# Editing a minibinder against PilW

The target was the bacterial type IV pilus biogenesis/stability protein PilW.

Target sequence: MDFRDEEDMLFDVDNLIEEGAVKEAKALLYKVLENYPDYSKAHNHLGWIYHYKMLDYEKAEMHYKLAVKFAGNYHSPYHNYAYLLIDKGYNEEMLTFGEKALQIKTVDESIIFSLIAKAHELNGDFFKAYSYYKKAKQKALRNDFIKDIDASLQRLHNKMSIFQKLKLIFK

Starting binder sequence: MSKEERREAVKKTLRELLEQYADALGEDPEGFARNVLGELKEDLSEEEFEEAREIYDEVAREVLAELEEEEAAQ

Predicted complex (target, then binder):
């Protein structure tokens, strides 16, 4: 019988994922959930495996939703579920979820603003997308993330200039 | 610029935009159209907007048809 607490078992899961042992990590996560069925971190890790390693978006969504439900002050499932909504093309659901996520004090607002911006961009609302990318930049702390936001701002600036070009053609 | 030249310029410009977002256009054609055309409506006369909308609809149909052909060939 394994008497380690759930945090120690998650450390082992993290190591297994890093080594590429995804099947073993998944099996250990299900063992954790047998004893701790409402453990947000375990559901979040399973969601991530299904999302990025197995490409099973339905199972990823199921586990991310449970991770969010039981998150308390644990921020990661809010970020990860938001990324999944974008990957699924669920732009309107991302906009609704983004507003909910922004109420959680522990989330990285720069990440949530950037995903709201992406949802607007994919909806063809390039001006709102630009505004939300600017909000994301104001909150961002990591240089590589700021660089990605700047690339998005430049892309959207070019799209906004297309609208000016169209309007000028009629004048 | 002649009426024909304007039509071709608008069509080329809209195609440039819509091709880059073909997948998003395919996911929600009506919603995508509403947002793009809504940005144009502010500064165009009713007649100009209707012309832009007709050209938009033509380009969107072409882009979506090309997307479907590409997916079928894969």
């Amino acid at each position: 019988m394994d008497f380690r607490d759930e945090e120690d078992m998650l450390f082992d899961v993290d190591n297994l994922i890093e080594e590429g042992a995804v099947k073993e990590a998944k099996a250990l996560l299900y063992k954790v959930l047998e004893n701790y069925p409402d453990y947000s971190k375990a559901h979040n890790h399973l969601g991530w495996i299904y999302h990025y390693k197995m490409l099973d978006y339905e199972k990823a969504e199921m586990h991310y939703k449970l991770a969010v439900k039981f998150a308390g002050n644990y921020h990661s499932p809010y970020h990860n579920y938001a990324y999944l909504l974008i990957d699924k093309g669920y732009n309107e659901e991302m906009l609704t979820f983004g507003e909910k996520a922004l109420q959680i004090k522990t989330v990285d607002e720069s990440i949530i603003f950037s995903l709201i911006a992406k949802a607007h961009e994919l909806n063809g609302d390039f001006f709102k997308a630009y505004s939300y990318y600017k909000k994301a930049k104001q909150k961002a702390l990591r240089n590589d993330f700021i660089k990605d936001i700047d690339a998005s701002l430049q892309r959207l600036h070019n799209k906004m200039s297309i609208f000016q070009k169209l309007k000028l053609i009629f004048k | 610029m002649s009426k024909e030249e304007r039509r071709e310029a608008v069509k080329k410009t809209l195609r440039e935009l819509l091709e880059q977002y073909a997948d998003a256009l395919g996911e929600d054609p009506e919603g995508f159209a509403r947002n793009v055309l809504g940005e144009l409506k502010e500064d165009l006369s009713e007649e100009e907007f209707e012309e832009a909308r007709e050209i938009y609809d033509e380009v969107a149909r072409e882009v979506l048809a090309e997307l479907e052909e590409e997916e079928a060939a894969q």

All structures and binding outcomes here were predicted by computation, and none came from an assay.

## Round 1: E39->R + E48->V

E39->R + E48->V likely made the binder looser than its parent, the starting design. Binder E39, on helix 2, had rested against target F127 and F163, close to the like charge of target D125. Binder E48, on helix 3, had touched target F170. Arginine might have relieved the repulsion, but the variant could not be placed reliably, and neither edit could be blamed alone. Both were dropped.

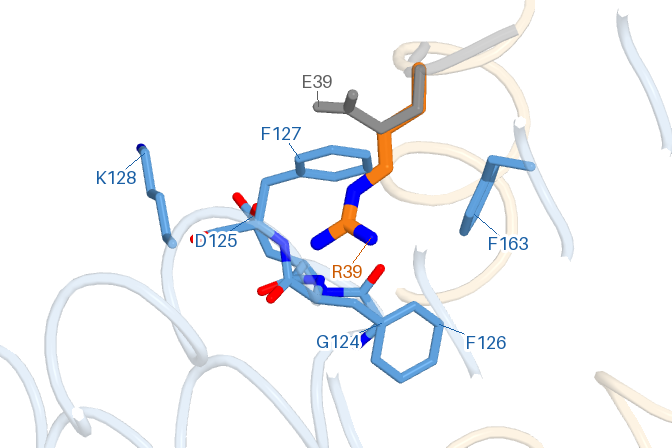
E39->R overlaid on the parent's pose, with the old side chain gray, the new one orange and target residues, including D125, F127 and F163, blue. Throughout, dashed lines are the polar contacts of just the one model drawn; the discussion ignores those that don't recur across predictions.

## Round 2: G31->V

This round tried G31->V, which hurt predicted binding. Binder G31, on helix 2, had only grazed target N123, and the variant had no dependable pose. A branched valine may have been hard to accommodate where glycine had needed almost no room. The parent was kept.

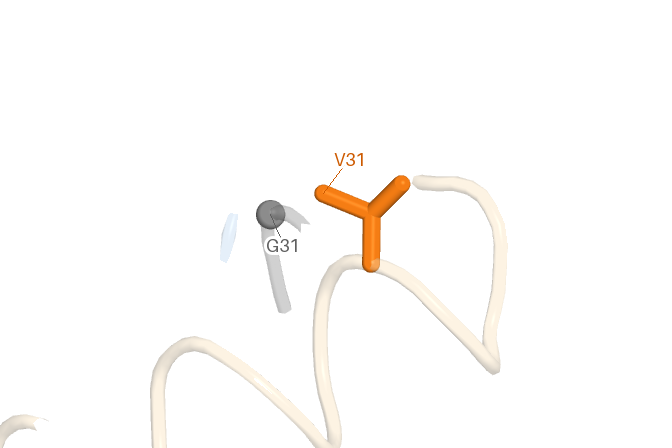
G31->V overlaid on the parent's pose, with no target residue near enough to draw.

## Round 3: D23->Q + D43->Q

Predicted engagement of the target by the D23->Q + D43->Q variant intensified. Binder position 23, on helix 1, had no lasting target contact before or after. On helix 2, D43 had formed a salt bridge with target K167, whereas Q43 only brushed target F127, F163 and K167. Binder V10 also lost contact with target I169, and binder L17 with target K159. These contacts did not explain the gain. Both edits were carried forward in the new parent.

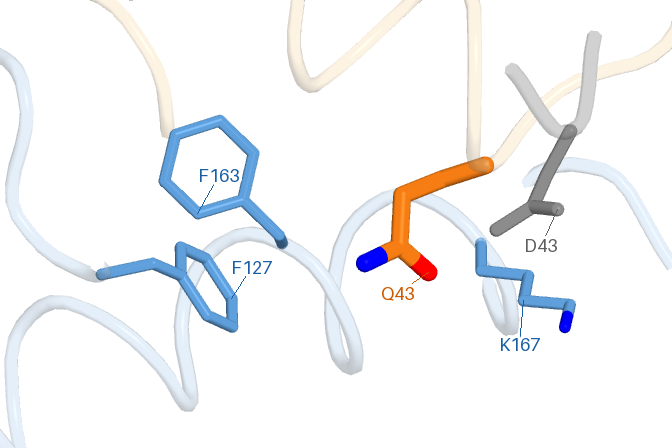
D43->Q beside target F127, F163 and K167.

## Round 4: V10->W

Introduced into the parent, V10->W produced a large loss in predicted binding. Binder V10, on helix 1, had nestled against target L166 and F170. No reliable pose emerged with tryptophan, which suggested that its double ring was too bulky for this hydrophobic patch. Valine stayed.

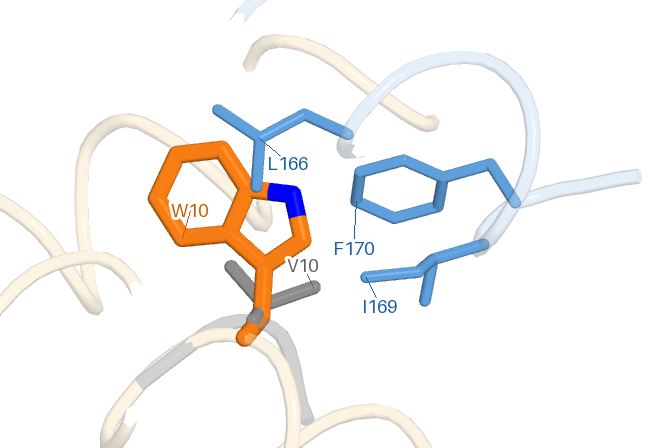
V10->W overlaid on the parent's pose near target L166, I169 and F170.

## Round 5: L25->G + E39->A

L25->G + E39->A likely made the binder far looser than the parent, and the pair was discarded. Binder L25 had made no consistent target contact, while E39 had lain against target F127 and F163. The variant's placement was uncertain. Glycine may have destabilized helix 1, alanine may have been too short to cover the target's rings, or both.

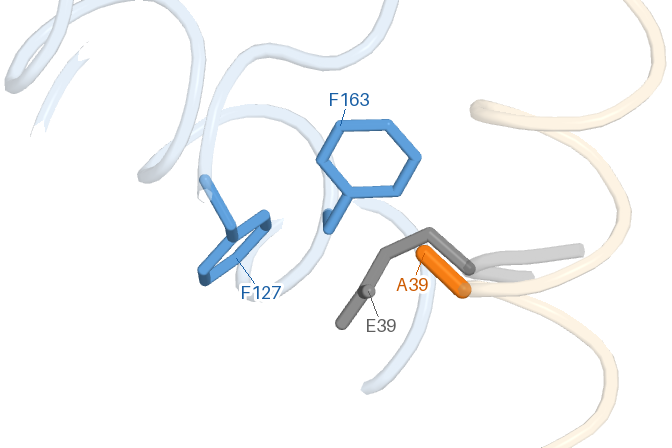
E39->A overlaid on the parent's pose beside target F127 and F163.

## Round 6: L17->Y + E39->D

Next came L17->Y + E39->D, which hurt modelled binding. On helix 1, binder L17 had touched target F126 and I162, but Y17 kept only I162. The shorter binder D39 held target F163 and lost F127.

Binder Q20 also lost its hydrogen bond to target K159, and binder Y21 its hydrogen bond and packing with target E121, although binder V10 regained target I169. The larger tyrosine may have displaced its helix 1 neighbours, but its effect was not isolated. Neither edit was kept.

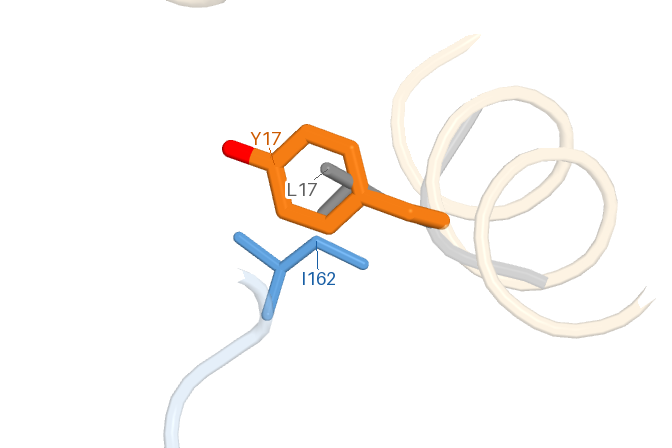
L17->Y beside target I162, with the parent overlaid on the new pose.

## Round 7: F32->Y

Computed engagement by the F32->Y variant waned sharply. Binder F32, on helix 2, had lain across target L122, N123 and G124, where a target helix ran into a loop. The variant gave no trustworthy pose. Tyrosine added only a hydroxyl, so that group probably lacked either room or a hydrogen-bond partner. Phenylalanine stayed.

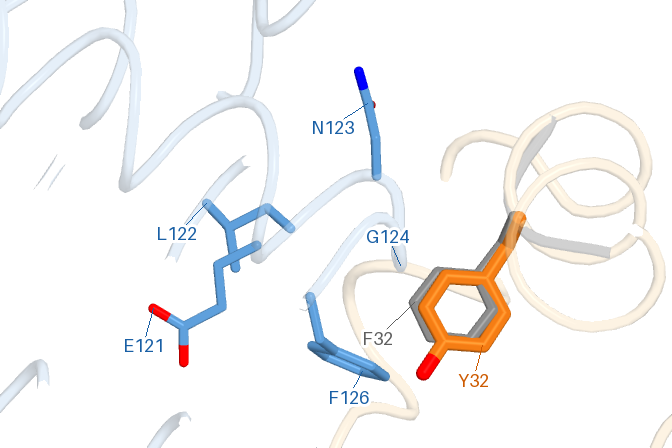
F32->Y overlaid on the parent's pose near target L122, N123 and G124.

## Round 8: N35->Q

In the parent, N35->Q produced a large loss in predicted binding and was set aside. Binder N35, on helix 2, had hydrogen-bonded to the backbone of target N123 and leaned on target G124 and D125. The variant could not be positioned with confidence. Glutamine kept the amide, but its extra methylene plausibly carried that group past a backbone partner with little freedom to follow.

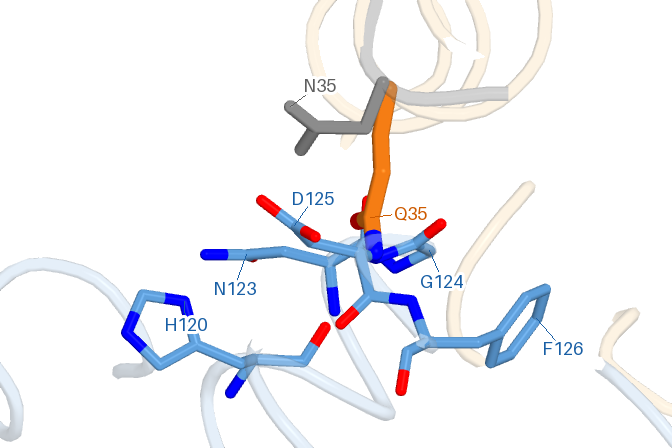
N35->Q overlaid on the parent's pose near target N123, G124 and D125.

## Round 9: Q20->I

Q20->I likely made the binder much looser than the parent. Binder Q20, on helix 1, had formed a hydrogen bond with target K159. No dependable complex was modelled, but isoleucine's side chain could not have made that bond, and it may have left the charged lysine facing a greasy surface. The edit was dropped.

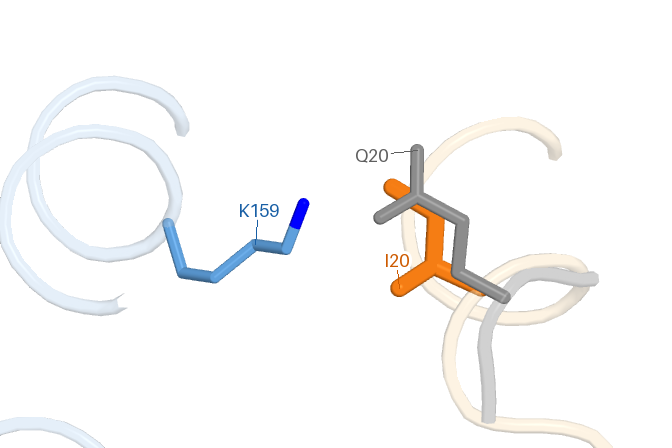
Q20->I overlaid on the parent's pose beside target K159.

## Round 10: V10->I + E39->R

This round paired V10->I + E39->R, which badly hurt predicted binding. Binder V10 had contacted target L166 and F170, and binder E39 target F127 and F163. The new contacts were unresolved. Arginine at 39 had also appeared in round 1, which cast suspicion on it, but isoleucine enlarged a position where tryptophan had already fared poorly. Either could have contributed, and the parent stood.

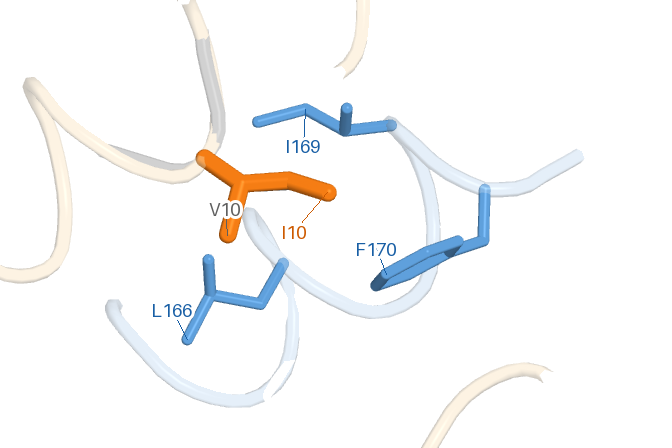
V10->I overlaid on the parent's pose near target L166, I169 and F170.

## Round 11: E51->L

Modelled engagement by the E51->L variant fell steeply. Binder E51, on helix 3, had rested against target F170. Leucine seemed a reasonable partner for an aromatic ring, yet no reliable pose was found, and the old contact did not explain the loss. The edit was not kept.

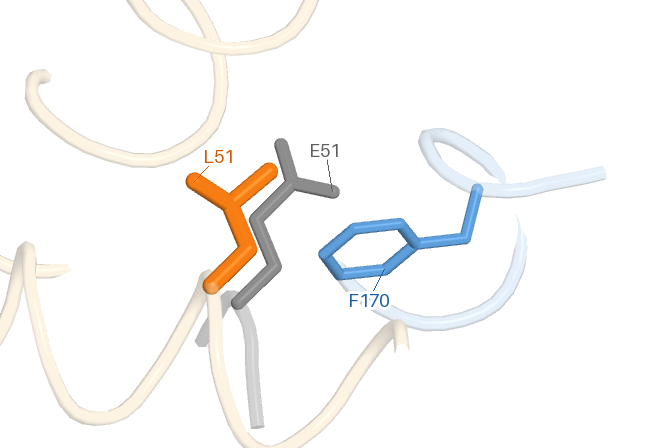
E51->L beside target F170.

## Round 12: Q20->D

Introduced into the parent, Q20->D produced a large gain in predicted binding. Where binder Q20 had offered target K159 a hydrogen bond, D20 formed a salt bridge and packed against the lysine. Binder L17 also regained its contact with K159. The short, negatively charged side chain probably held the lysine close to helix 1. This variant became the parent, carrying D20 along with Q23 and Q43.

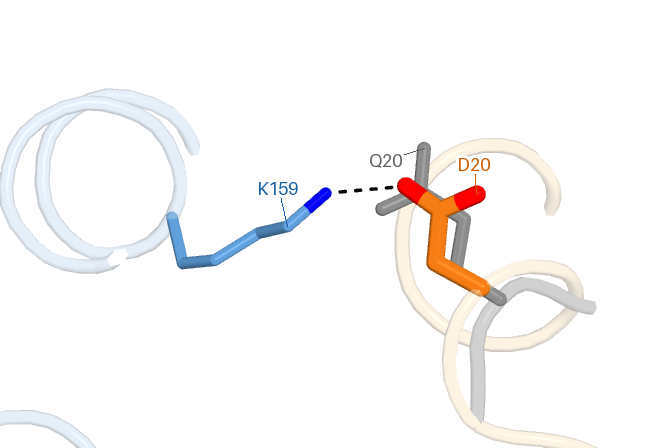
Q20->D beside target K159.

## Round 13: D28->H

D28->H likely made the binder far looser than the new parent. Binder position 28, in the loop after helix 1, had no persistent target contact with either side chain, yet binder D20 stopped packing against target K159. The effect was presumably indirect, perhaps because aspartate had helped shape the turn between the helices. D28 stayed.

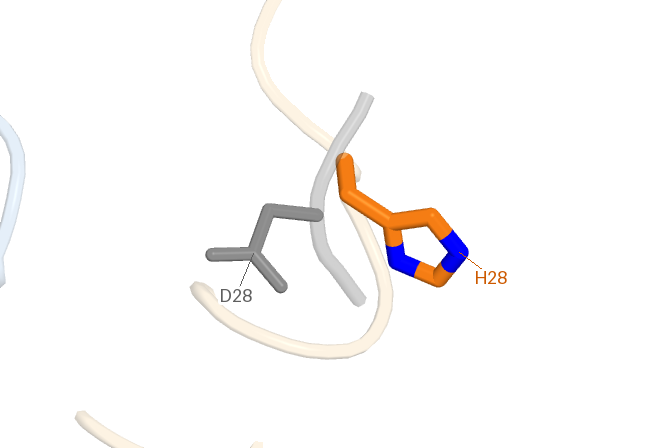
D28->H with the parent overlaid on the new pose and no target residue near enough to draw.

## Round 14: E27->G

The edit here was E27->G, and it greatly hurt computed binding. Binder E27, at the end of helix 1, had only skimmed target G89, and glycine made no stable contact. Binder Y21 lost its hydrogen bond and packing with target E121, and binder L14 lost target L166.

New contacts from binder R6 and V10 to target I169, and from binder E16 to target I162, did not compensate. Glycine may have loosened the helix end and changed how helix 1 sat. The edit was dropped.

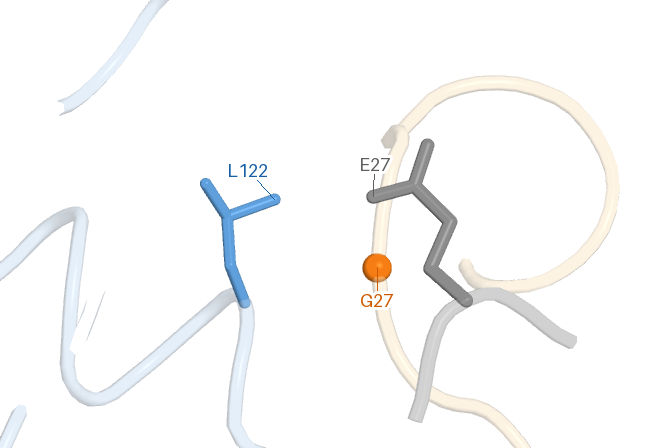
E27->G near target L122, with the parent overlaid on the new pose.

## Round 15: D28->H + G38->A

Predicted engagement by the D28->H + G38->A variant waned greatly. Neither binder position, 28 in the loop or 38 on helix 2, held a lasting target contact before or after, but the pose moved. Binder R6 left target F170 to pack against target I169 and hydrogen-bond to its backbone, and binder V10 also reached I169.

Binder L14 lost target L166, and binder D20 lost its salt bridge with target K159. D28->H alone had already caused a large predicted loss, and alanine did not rescue it. The parent was retained.

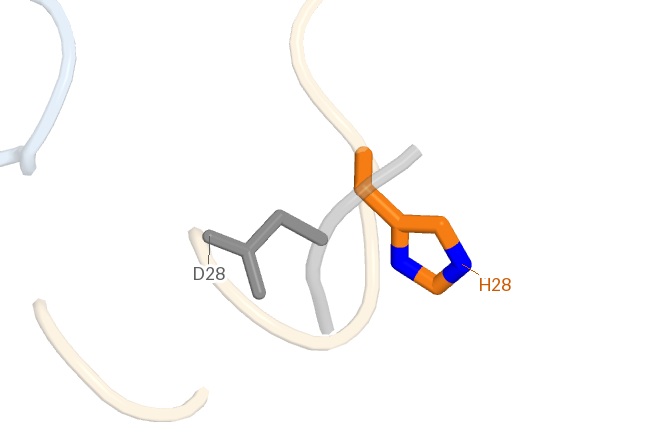
D28->H with the parent overlaid on the variant's pose and no target residue within drawing range.

## Round 16: E51->I

Placed in the parent, E51->I produced about no net change in predicted binding. Binder I51 lay against target F170 as E51 had, suggesting that this contact did not require a charge. The contacts did not explain why leucine had fared so much worse, although it had been tried in an earlier parent. E51 was kept.

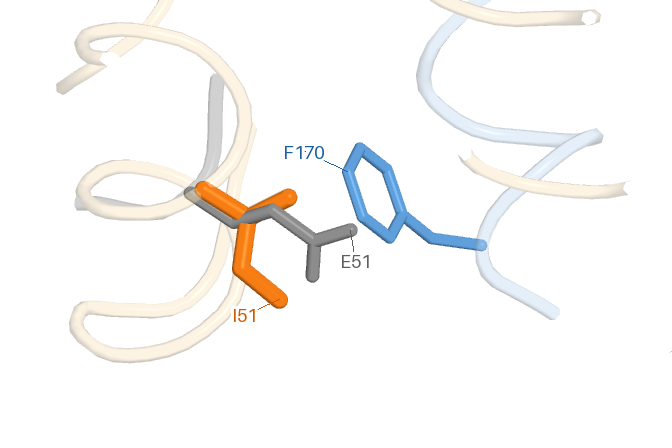
E51->I beside target F170.

## Round 17: T13->Q + Y21->E

T13->Q + Y21->E likely made the binder much looser than the parent. On helix 1, binder T13 had touched target K165 and L166. Binder Y21 had hydrogen-bonded to target E121 while fitting against E121, F126 and K159. The variant had no credible placement. Glutamate removed the ring and may have repelled target E121, though the edit at 13 could also have mattered. Both were discarded.

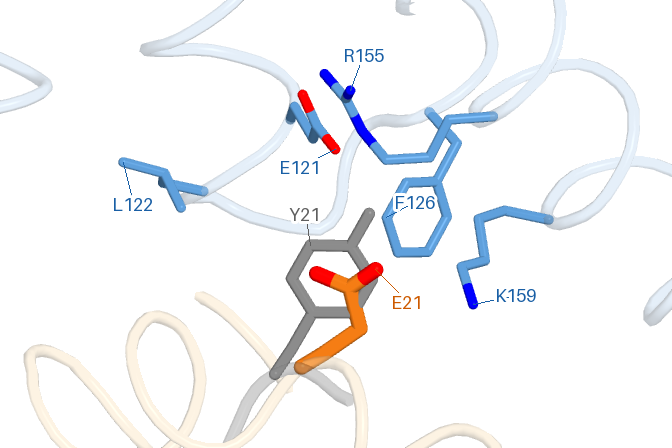
Y21->E overlaid on the parent's pose near target E121, F126 and K159.

## Round 18: D20->N + E27->S

This round combined D20->N + E27->S, which severely hurt predicted binding. Binder D20 had packed and paired charges with target K159, while binder E27 had lightly touched target G89. No reliable pose remained. Neutral asparagine could not have preserved the salt bridge, but position 27 had also been sensitive in round 14, so the loss could not be assigned to one edit. Neither was kept.

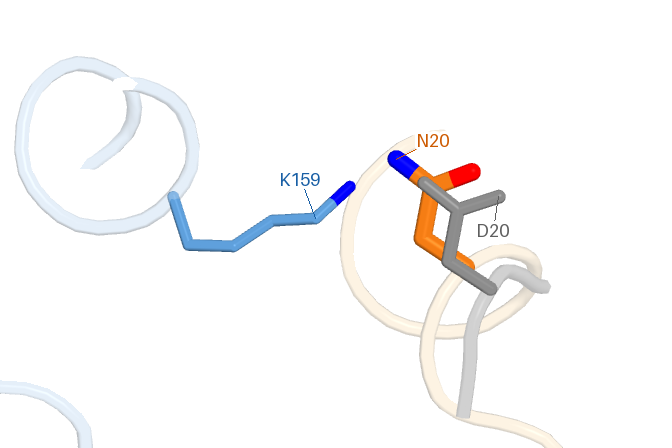
D20->N overlaid on the parent's pose beside target K159.

## The resulting design: Q20->D + D23->Q + D43->Q

The best design overall came from round 12 and was predicted to bind far better than the start.

Final binder sequence: MSKEERREAVKKTLRELLEDYAQALGEDPEGFARNVLGELKEQLSEEEFEEAREIYDEVAREVLAELEEEEAAQ

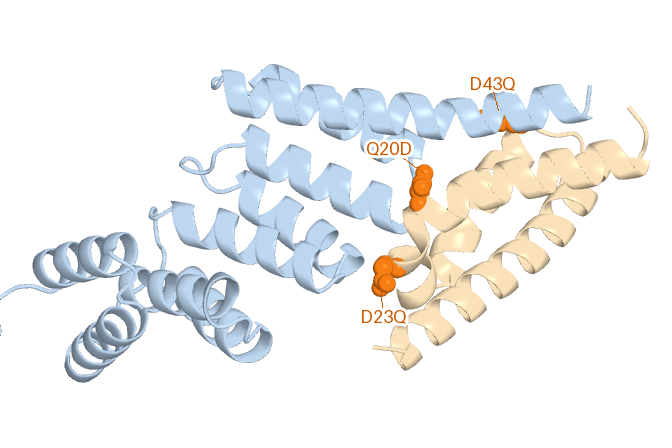
The whole final complex, with the target pale blue, the binder pale orange and the side chains from Q20->D + D23->Q + D43->Q as orange spheres.

## What the predictions favored

On binder helix 1, the predictions favored aspartate at 20, facing target K159, over glutamine, while isoleucine fared poorly. The best design also paired binder E16 with target K165 and set the ring and hydroxyl of binder Y21 by target F126 and E121. Small to medium side chains at binder A9, V10, T13, L14 and L17 covered the hydrophobic target stretch of I162, L166, I169 and F170.

On helix 2, they favored a precise fit around target L122 to D125, with phenylalanine at 32 and asparagine at 35. Binder V36, E39 and L40 covered target F163. Every replacement of E39 lost ground, though always alongside another edit. Glutamines at binder 23 and 43 were favored as a pair. On helix 3, binder E48, E51 and A52 met target F170, and isoleucine at 51 was tolerated without benefit.

The predictions argued against great bulk at binder position 10, valine at 31, leucine at 51 and even small extensions at 32 or 35. They also disfavored glycine at 27 and histidine at 28, around a turn that hardly touched PilW but appeared to keep helix 1 in position.